# Reading a nanobody interface, one mutation at a time

The target is a LysR family transcriptional regulator from *Limosilactobacillus reuteri*, possibly one domain of it. Proteins of this family typically bind DNA through a helix-turn-helix near the start of the chain.

Target sequence: MIDNYLLEELVTFANEKTLAKTAEKLNVTQPTVTRGMQKLEDDLGIQLFNRQPNRIVLTDTGKLAAEKATEVLAVNRNFVQQLQNYAARQSVIKIGYNAL

The binder is a nanobody, numbered sequentially along the chain shown.

Starting binder sequence: EVQLVESGGGLVQAGGSLRLSCAASGFTISDYNTTWYRQAPGKEREWVAAIRSSGNIFYADSVKGRFTISRDNSKNTVYLQMNSLKPEDTAVYYCNVERVSYDEGDEEYWGQGTQVTVSS

In silico complex, binder last:
């Protein structure tokens, strides 16, 4: 099972382009981001990143993984939102029914 | 004193073989993740093979079945056996080692590179 916050790190890196900006956005240290990225690679059994002398970039597989991770995170958010909306409407209906 | 020394490059005919070595001194290479990169002229470095400190091994699709990465802890050395070489494999090959420290941040070392030239 892949932890959602590893997917969030991947997507955040895809958007921010650097470890430093990713760590800042997620309010964690750079080593924490690096360890999370390595754990995600190990869990998937694939390499998602290339190192350059002064930066790190996504591989082609890493770019696809970020696209798919965005979809997974969106489905998760939609699940939460749909249940919260349903619960709120049930509360409004019950309040209106009881007030009558 | 920390050193990371690559060797084994050279000129070889298409279909030939070479064995690259990445020898470490001043640290224990099995504690690090080791990745072989290559860089053709005008291109960025791209990974080709990796071995984690855990022993997990990864290959790029372009080299699967032709290249083999291995680690000999008694010699503190990581190898890249390159078989069935193609002109497209022509590049400078670099060894990268890295480890993430909880208290100190990332440790990373690069070798100076070894040229591999595959003639048709």
């Amino acid at each position: 099972m892949i932890d959602n916050y590893l997917l969030e790190e991947l997507v955040t890196f895809a958007n921010e382009k650097t470890l430093a900006k990713t760590a800042e956005k997620l309010n964690v240290t750079q080593p924490t981001v690096t360890r999370g990225m390595q754990k995600l690679e190990d869990d998937l059994g694939i390499q998602l990143f290339n190192r350059q002398p002064n930066r790190i970039v996504l591989t082609d597989t890493g770019k696809l993984a970020a696209e798919k991770a965005t979809e997974v995170l969106a489905v998760n958010r939609n699940f939460v939102q749909q249940l919260q909306n349903y619960a709120a409407r049930q509360s409004v209906i019950k309040i209106g029914y009881n007030a009558l | 004193e920390v050193q990371l020394v690559e060797s084994g490059g050279g000129l070889v005919q298409a279909g030939g073989s070479l064995r690259l070595s990445c020898a470490a001194s001043g640290f224990t290479i099995s504690d690090y993740n080791t990745t072989w990169y290559r860089q053709a002229p005008g291109k960025e470095r791209e990974w080709v093979a990796a071995i984690r400190s855990s022993g997990n091994i990864f290959y790029a699709d372009s080299v699967k079945g032709r290249f083999t990465i291995s680690r000999d802890n008694s010699k503190n050395t990581v190898y890249l056996q390159m078989n069935s070489l193609k002109p497209e494999d022509t590049a400078v090959y670099y060894c990268n080692v890295e480890r993430v420290s909880y208290d100190e941040g990332d440790e990373e070392y690069w070798g100076q590179g070894t040229q591999v030239t595959v003639s048709s």

The binder covers a mostly polar surface. One part is helical, with target Pro31, Thr34 and Arg35 on one stretch and the acidic pair Glu41 and Asp42 on another. Beside it lies a loop, Gly45 to Gln47, then a strand region running through Asn50, Arg51, Gln52 and Arg55.

In the starting design, binder framework residues Tyr37, Glu44, Arg45, Trp47 and Trp110 line the strand region. Arg52 and Phe58, in CDR2, reach the acidic pair and the loop. CDR3 covers Pro31, Thr34, Arg35 and Arg51.

Structures and binding effects alike are computed, and no experiment has yet tested them. Each variant is compared with the baseline, the best design so far. Try answering each question before reading on.

## Serine 101 to glycine, glycine 105 to asparagine

Both mutations sit in CDR3. In the baseline, Ser101 lightly touches target Pro31 and Arg35, and Gly105 grazes Pro31. Would this pair be considered an affinity-maturing change?

Result: Yes, it is predicted to mature affinity, and both mutations join the baseline. Gly101 now makes a backbone hydrogen bond to Gln38, while Asn105 has no steady contact. Nearby, Tyr102 gains packing on Leu19 and a backbone hydrogen bond to Thr34, though Val100 loses its packing on Pro31 and Thr34. Glycine's flexibility may help the loop resettle, but the pair was not separated.

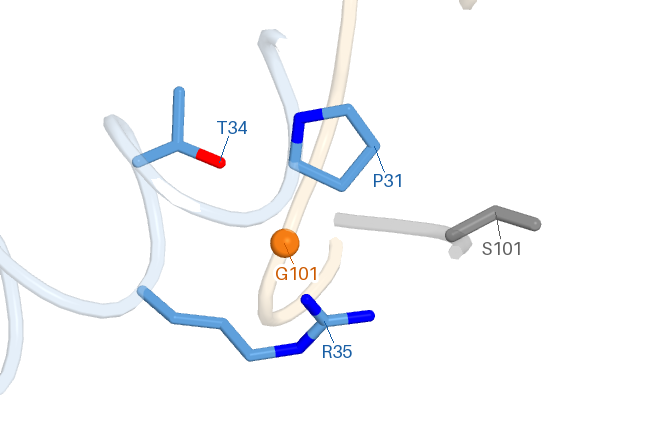
Serine 101 to glycine near target Pro31, Thr34 and Arg35, with the old side chain gray, the new one orange and target residues blue. Throughout, dashed lines are the polar contacts of just the one model drawn; some don't hold up in repeat predictions, and the text doesn't count them.

## Valine 100 to asparagine, glutamate 104 to valine

Val100 lightly touches target Arg35 and Gln38. Glu104 packs on Gln30 and hydrogen-bonds to it through its backbone. Rate this CDR3 pair as positive, negative or null for affinity.

Result: Negative, most likely, and by a large predicted margin; the baseline stands. The model gives no reliable placement for the variant, so new contacts cannot be read. Swapping a nonpolar side chain for a polar one at 100, and the reverse at 104, may suit neither spot, but the two effects cannot be told apart.

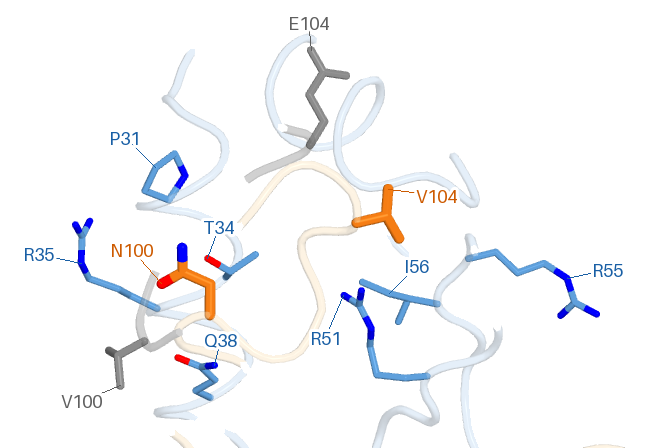
Glutamate 104 to valine and valine 100 to asparagine, overlaid on the baseline pose near target Gln30's neighbours Pro31, Thr34 and Arg35, with Gln38 and Arg51.

## Asparagine 96 to methionine, glutamate 98 to asparagine

Asn96 lightly touches target Arg51, and Glu98 hydrogen-bonds to Gln38. Will the target be bound less tightly after these two CDR3 mutations?

Result: Yes, far less tightly, according to the prediction, so neither mutation is kept. The variant's pose is too uncertain to show what replaces the old contacts. Asparagine is shorter than glutamate and may not reach Gln38 as well, but methionine 96 could equally be to blame.

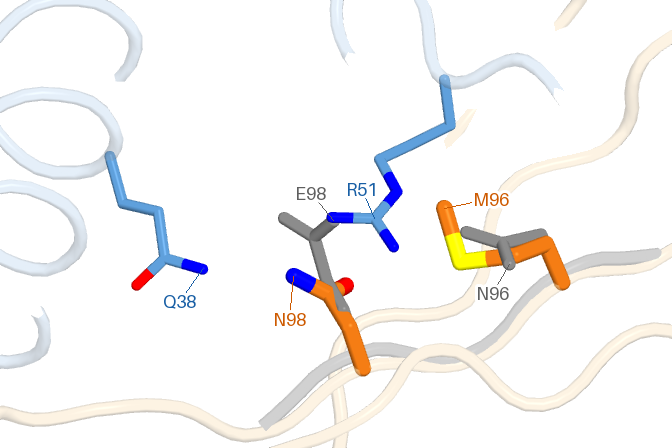
Asparagine 96 to methionine and glutamate 98 to asparagine, overlaid on the baseline pose near target Gln38 and Arg51.

## Asparagine 33 to valine

Asn33, in CDR1, makes only a slight contact with target Gln38. Tag this variant with one of: better, worse, tie.

Result: Worse, with a large predicted loss, and Asn33 stays. No dependable pose is available for the variant. Valine's side chain cannot hydrogen-bond, which may be a poor match for polar Gln38, yet so slight a contact does not account for so large an effect.

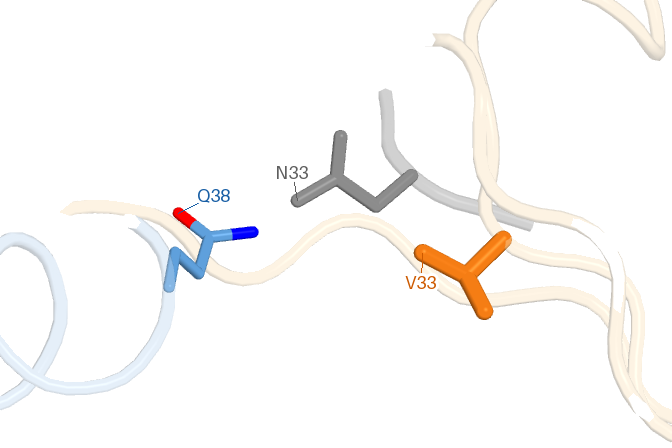
Asparagine 33 to valine near target Gln38.

## Arginine 52 to tyrosine, tyrosine 102 to serine

Arg52, in CDR2, forms salt bridges with target Glu41 and Asp42. Tyr102, in CDR3, packs on Leu19, Thr34, Arg51 and Ile56, and its backbone hydrogen-bonds to Thr34. Would the two mutations tighten or loosen the grip on the target?

Result: Loosen it, by a wide predicted margin; the baseline is unchanged. The modelled placement is not reliable enough to list contacts. Tyrosine lacks arginine's positive charge and serine lacks tyrosine's ring, so either loss could contribute.

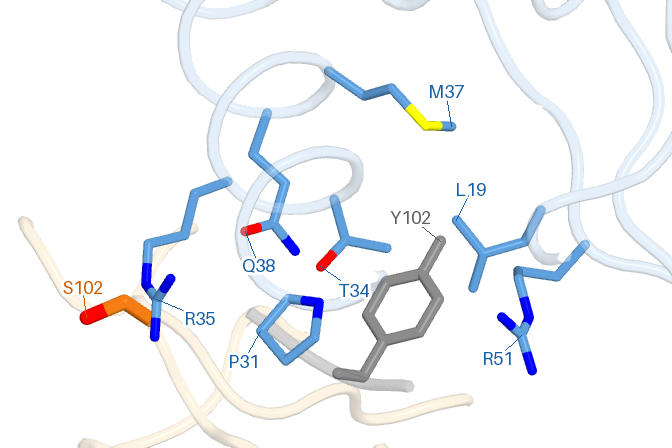
Tyrosine 102 to serine, overlaid on the baseline pose near target Leu19, Thr34, Arg35 and Arg51.

## Arginine 52 to histidine, phenylalanine 58 to glutamine, glutamate 108 to asparagine

Arg52 again holds Glu41 and Asp42. Phe58, also in CDR2, packs on those two residues plus Gly45 and Ile46. Glu108, in CDR3, forms a salt bridge with target Arg51, and its side chain hydrogen-bonds to the backbone of Asn54. How does this triple mutation affect how well the binder recognises the target?

Result: Recognition suffers badly in the prediction, and all three mutations are dropped. The variant has no trustworthy pose. Histidine is usually less charged than arginine, and asparagine is neutral, so weakened charge pairing is a plausible cause, though not an isolated one.

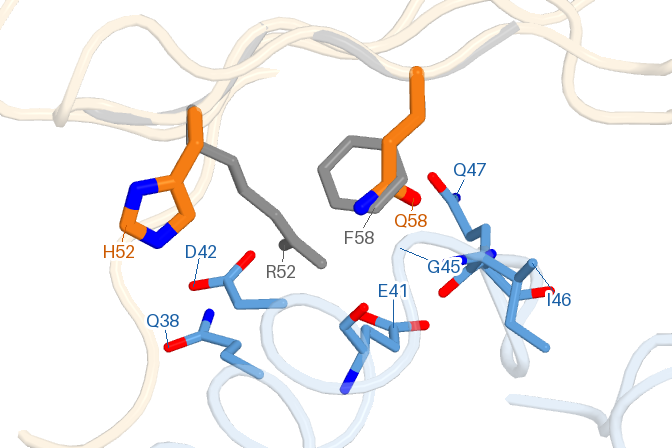
Arginine 52 to histidine and phenylalanine 58 to glutamine, overlaid on the baseline pose near target Glu41, Asp42, Gly45 and Ile46.

## Asparagine 33 to serine, arginine 99 to histidine, tyrosine 102 to histidine

Asn33 brushes target Gln38, and Arg99 makes a backbone hydrogen bond to the same residue. Tyr102 packs on Leu19, Thr34, Arg51 and Ile56 and bonds to Thr34 through its backbone. Would this trio be considered an affinity-maturing change?

Result: No, it is predicted to erode affinity, and the baseline stays. Ser33 still brushes Gln38, His99 has no steady contact, and His102 only skims Arg35. Glu98 and Val100 gain some packing, on Arg51 and Pro31. Histidine's smaller, more polar ring may replace tyrosine's packing poorly, although three mutations share the result.

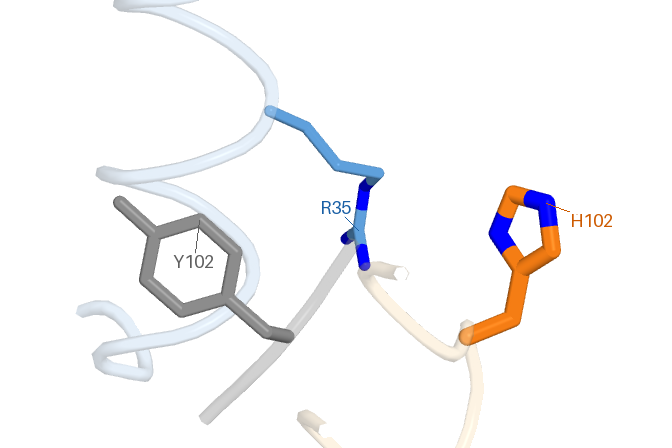
Tyrosine 102 to histidine near target Arg35, with the old binder overlaid on the variant's pose.

## Glutamate 98 to leucine

Glu98, in CDR3, hydrogen-bonds to target Gln38. Rate its mutation to leucine as positive, negative or null for affinity.

Result: Positive, most likely, and leucine 98 enters the baseline. It packs on target Arg51. Asn33 now hydrogen-bonds to Gln38, and Val100 packs on Pro31 and Thr34, while the backbone bonds from Arg99 and Gly101 to Gln38 disappear. A nonpolar side chain may pack well along the carbon chain of Arg51, making up for the lost polar contact.

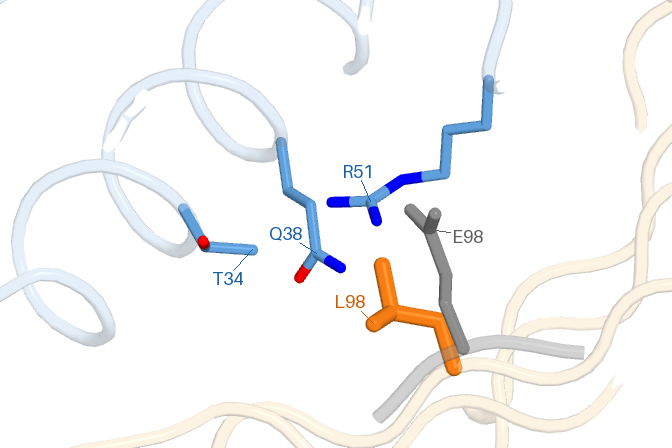
Glutamate 98 to leucine near target Thr34, Gln38 and Arg51.

## Arginine 52 to serine, phenylalanine 58 to threonine, glycine 101 to alanine

Arg52 keeps its salt bridges with target Glu41 and Asp42. Phe58 packs on Gly45, Ile46 and Gln47, and Gly101 makes a backbone hydrogen bond to Arg35. Will the target be bound less tightly after these mutations?

Result: Yes, much less tightly, the model predicts, and none is carried forward. The variant cannot be placed with confidence. Serine removes a charge and threonine offers less packing surface than phenylalanine, but the shares of blame are unknown.

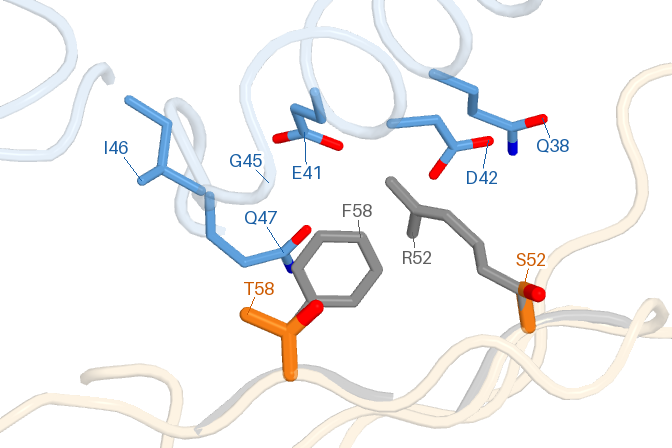
Arginine 52 to serine and phenylalanine 58 to threonine, overlaid on the baseline pose near target Glu41, Asp42, Gly45 and Gln47.

## Asparagine 105 to aspartate

Asn105, in CDR3, just grazes target Pro31. Tag the aspartate variant with one of: better, worse, tie.

Result: Tie, by prediction, so the baseline keeps asparagine. Asp105 has no steady contact with the target. With so little touching here before or after, the added charge probably has little to act on.

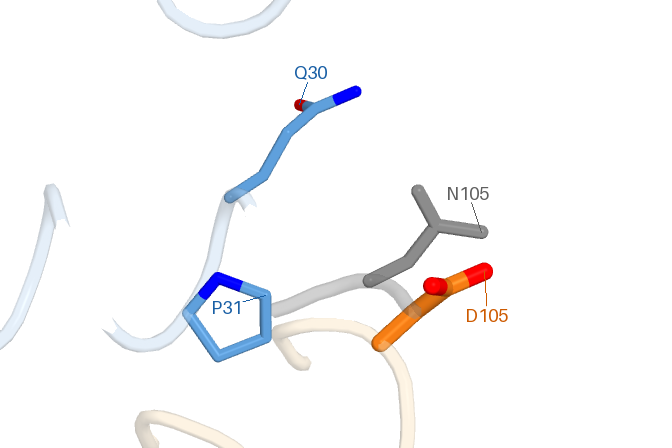
Asparagine 105 to aspartate near target Gln30 and Pro31.

## Arginine 52 to leucine

Here Arg52, with its salt bridges to target Glu41 and Asp42, changes alone. Would leucine tighten or loosen the grip on the target?

Result: Loosen it, with a large predicted loss; arginine stays. The model offers no dependable pose. Leucine has no charge to offer two acidic residues, which is the likely reason, and no other mutation shares the blame.

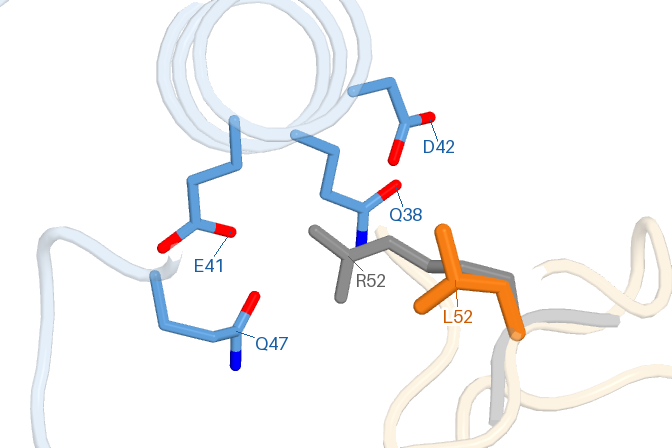
Arginine 52 to leucine, overlaid on the baseline pose near target Gln38, Glu41, Asp42 and Gln47.

## Alanine 50 to serine, arginine 52 to tyrosine, glycine 101 to leucine

Ala50, in CDR2, lightly touches target Gln47. Arg52 pairs with Glu41 and Asp42, and Gly101 bonds to Arg35 through its backbone. How does this trio affect how well the binder recognises the target?

Result: Recognition suffers greatly in the prediction, and the baseline holds. This time the pose can be read, and it has shifted. Tyr52 packs on Gln38 and Asp42 and hydrogen-bonds to Glu41, but framework Tyr37 loses its contacts with Asn50 and Arg51. Tyrosine's polar contacts may not make up for arginine's charge, though the other mutations could also drive the shift.

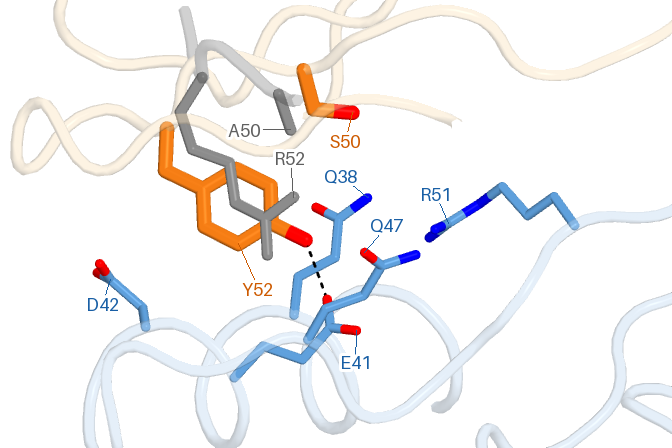
Arginine 52 to tyrosine and alanine 50 to serine near target Gln38, Glu41, Asp42 and Gln47.

## Tyrosine 32 to tryptophan, asparagine 33 to aspartate, phenylalanine 58 to leucine

Tyr32, in CDR1, has no steady target contact. Its neighbour Asn33 hydrogen-bonds to target Gln38, and Phe58 packs on Gly45, Ile46 and Gln47. Would this trio be considered an affinity-maturing change?

Result: Yes, it is predicted to mature affinity, and all three mutations join the baseline. Trp32 still has no steady contact, Asp33 keeps the hydrogen bond to Gln38, and Leu58 packs on Gly45 and Gln47. Arg52 adds packing on Gln38 and Asp42, and Asn56 gains a hydrogen bond to Asp42. The smaller leucine may ease this rearrangement, but no single mutation can claim the gain.

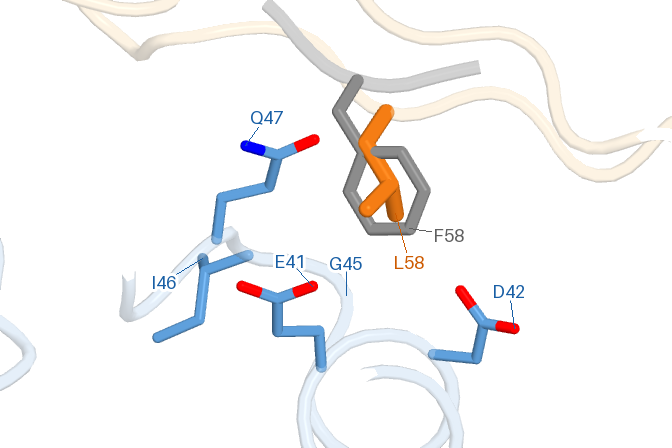
Phenylalanine 58 to leucine near target Glu41, Asp42, Gly45, Ile46 and Gln47.

## Arginine 52 to glycine, asparagine 96 to isoleucine

Arg52 now packs on target Gln38 and Asp42 as well as forming its salt bridges with Glu41 and Asp42. Asn96 lightly touches Arg51. Rate this pair as positive, negative or null for affinity.

Result: Negative, most likely, with a large predicted drop; both mutations are discarded. The variant's pose is not reliable. Glycine has no side chain with which to replace arginine's charge or packing, which may matter most, although isoleucine 96 came along with it.

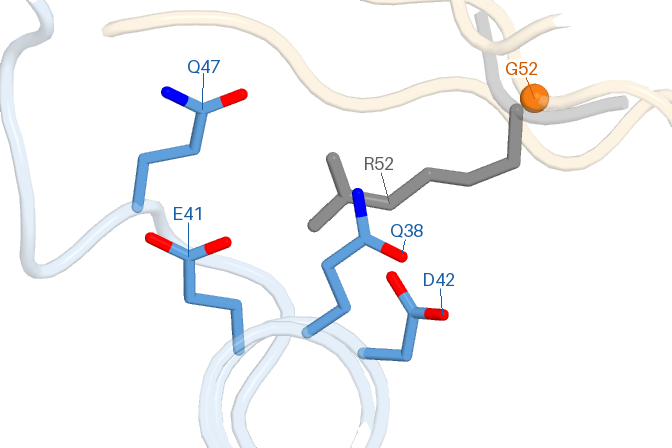
Arginine 52 to glycine, overlaid on the baseline pose near target Gln38, Glu41, Asp42 and Gln47.

## Asparagine 56 to glutamine, asparagine 96 to aspartate, aspartate 106 to tyrosine

Asn56, in CDR2, hydrogen-bonds to target Asp42, and Asn96 lightly touches Arg51. Asp106, in CDR3, packs on Pro31 and Thr34 and hydrogen-bonds to Thr34. Will the target be bound less tightly after these mutations?

Result: Yes, far less tightly, by prediction, and the baseline is kept. No new contacts can be trusted. Tyrosine is much bulkier than aspartate and may not fit at 106, but the trio leaves that unproven.

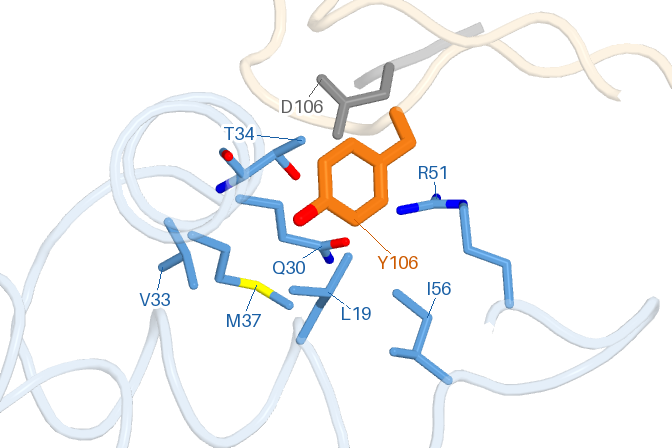
Aspartate 106 to tyrosine, overlaid on the baseline pose near target Gln30, Thr34, Arg51 and Ile56.

## Arginine 52 to lysine, leucine 58 to methionine, glycine 101 to leucine

Arg52 packs on target Gln38 and Asp42 and pairs with both acids. Leu58 packs on Gly45 and Gln47, and Gly101 bonds to Arg35 through its backbone. Tag this variant with one of: better, worse, tie.

Result: Worse, the model predicts, so nothing is carried forward. Lys52 keeps a salt bridge with Glu41 but not with Asp42, and adds a hydrogen bond to Gln47. Met58 packs on Gly45, Ile46 and Gln47, while Leu101 loses the backbone bond. Lysine keeps the positive charge but may pair less fully with the two acids; the other changes may also weigh in.

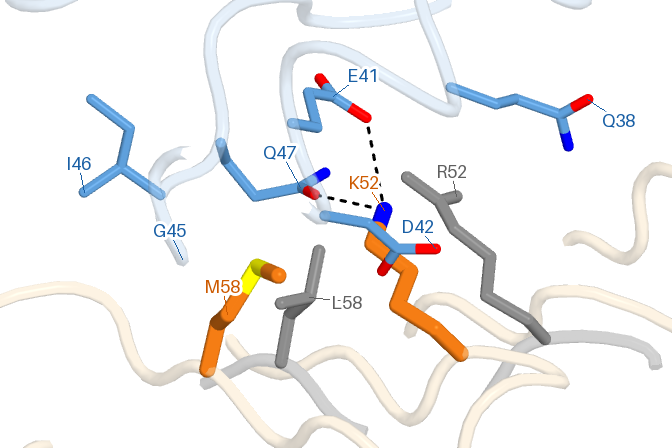
Arginine 52 to lysine and leucine 58 to methionine near target Glu41, Asp42, Gly45 and Gln47.

## Leucine 98 to isoleucine

Leu98 packs on target Arg51. Would isoleucine tighten or loosen the grip on the target?

Result: Neither, likely, and leucine remains in the baseline. Ile98 also packs on Arg51. The two side chains are equally nonpolar and the same size, which fits the predicted tie.

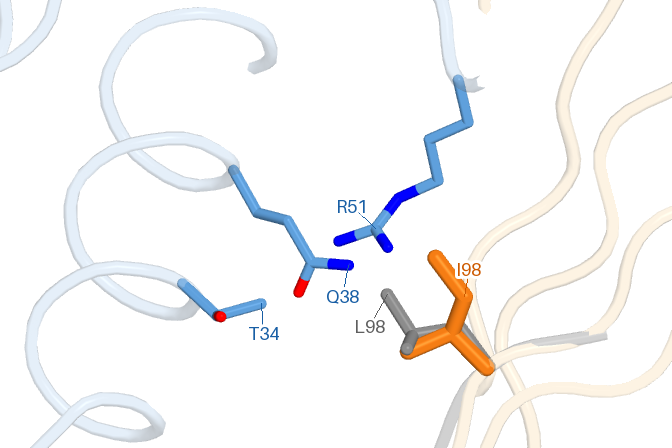
Leucine 98 to isoleucine near target Thr34, Gln38 and Arg51.

## Asparagine 56 to tyrosine

Asn56 hydrogen-bonds to target Asp42. How does a mutation to tyrosine affect how well the binder recognises the target?

Result: Recognition suffers in the prediction, and asparagine stays. Tyr56 packs on Asp42, and its side chain hydrogen-bonds to that residue's backbone. These contacts look no poorer than the old one, so they do not explain the loss; tyrosine's bulk may carry a cost they do not show.

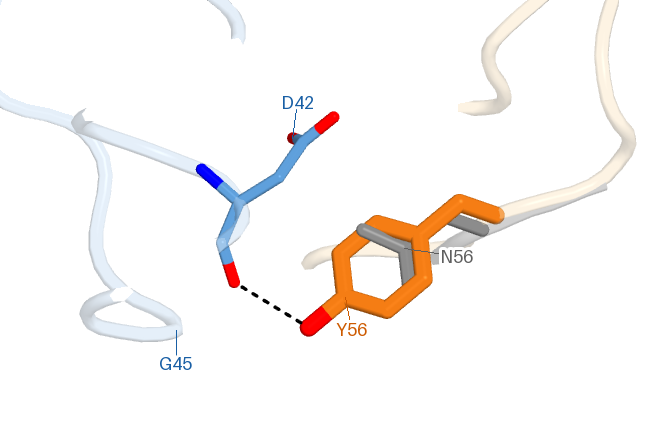
Asparagine 56 to tyrosine near target Asp42 and Gly45.

## Aspartate 33 to glycine, arginine 52 to tyrosine, aspartate 106 to isoleucine

Asp33 hydrogen-bonds to target Gln38, and Arg52 packs on Gln38 and Asp42 while pairing with Glu41 and Asp42. Asp106 packs on Pro31 and Thr34 and hydrogen-bonds to Thr34. Would this trio be considered an affinity-maturing change?

Result: No, it is predicted to erode affinity severely, and the baseline is unchanged. The variant has no reliable pose. All three mutations remove a charged side chain that contacts the target, a likely but undivided cause.

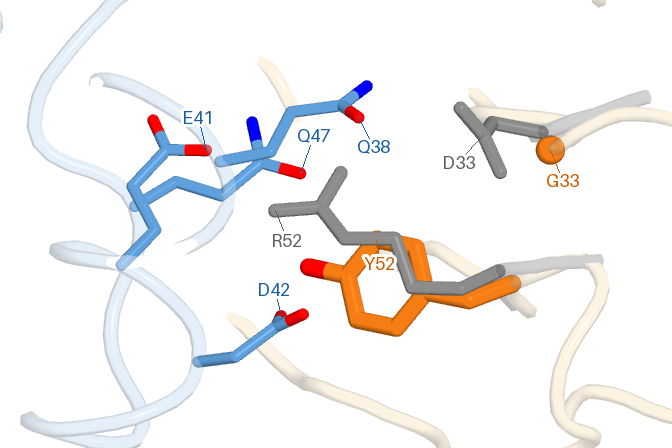
Arginine 52 to tyrosine and aspartate 33 to glycine, overlaid on the baseline pose near target Gln38, Glu41, Asp42 and Gln47.

## The best design

The best design is the baseline set by tryptophan 32, aspartate 33 and leucine 58, which also carries leucine 98, glycine 101 and asparagine 105. It is predicted to bind far more tightly than the starting design, with a confidently modelled interface.

Final binder sequence: EVQLVESGGGLVQAGGSLRLSCAASGFTISDWDTTWYRQAPGKEREWVAAIRSSGNILYADSVKGRFTISRDNSKNTVYLQMNSLKPEDTAVYYCNVLRVGYDENDEEYWGQGTQVTVSS

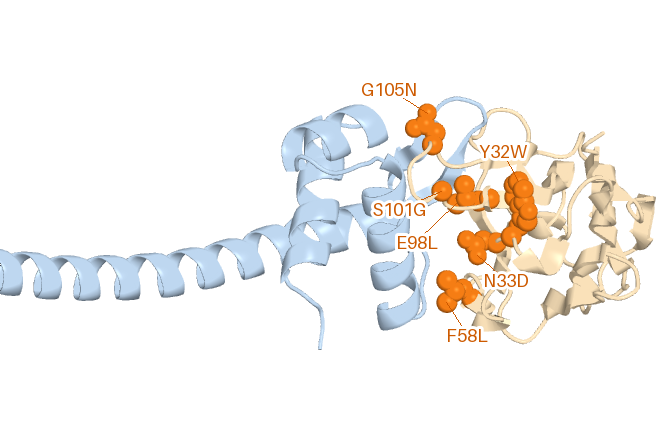
The whole final complex, with the target pale blue, the binder pale orange and the side chains that differ from the start shown as orange spheres.

## What this target wants from a binder

The predictions favor, above all, arginine at binder position 52, facing target Glu41 and Asp42. Leucine alone there costs a great deal, and every variant with another residue at 52 loses. Lysine, which keeps the charge, appears in a variant with a smaller loss, but its companions blur the comparison.

Next to it, position 58 favors a nonpolar side chain against Gly45 and Gln47: phenylalanine and leucine both serve. Glutamine, threonine and methionine appear only in losing groups, so their own effects are unsettled. Position 56 favors asparagine, since tyrosine alone does worse.

Position 33 favors a polar side chain that can hydrogen-bond to Gln38. Asparagine and aspartate both do so, whereas valine alone is costly. At 98, leucine improves on glutamate, and isoleucine matches leucine against Arg51.

Elsewhere in CDR3 the lessons are softer. The predictions favor keeping valine 100, glycine 101, tyrosine 102, aspartate 106 and glutamate 108, but replacements there were tried only in groups. Position 105 tolerates asparagine or aspartate and seems to matter little. The framework contacts from Tyr37, Glu44, Arg45, Trp47 and Trp110 were never mutated, so their importance is inferred from the modelled contacts alone.

What to avoid, then, is removing the positive charge at 52, placing valine at 33, or putting a bulky ring at 56.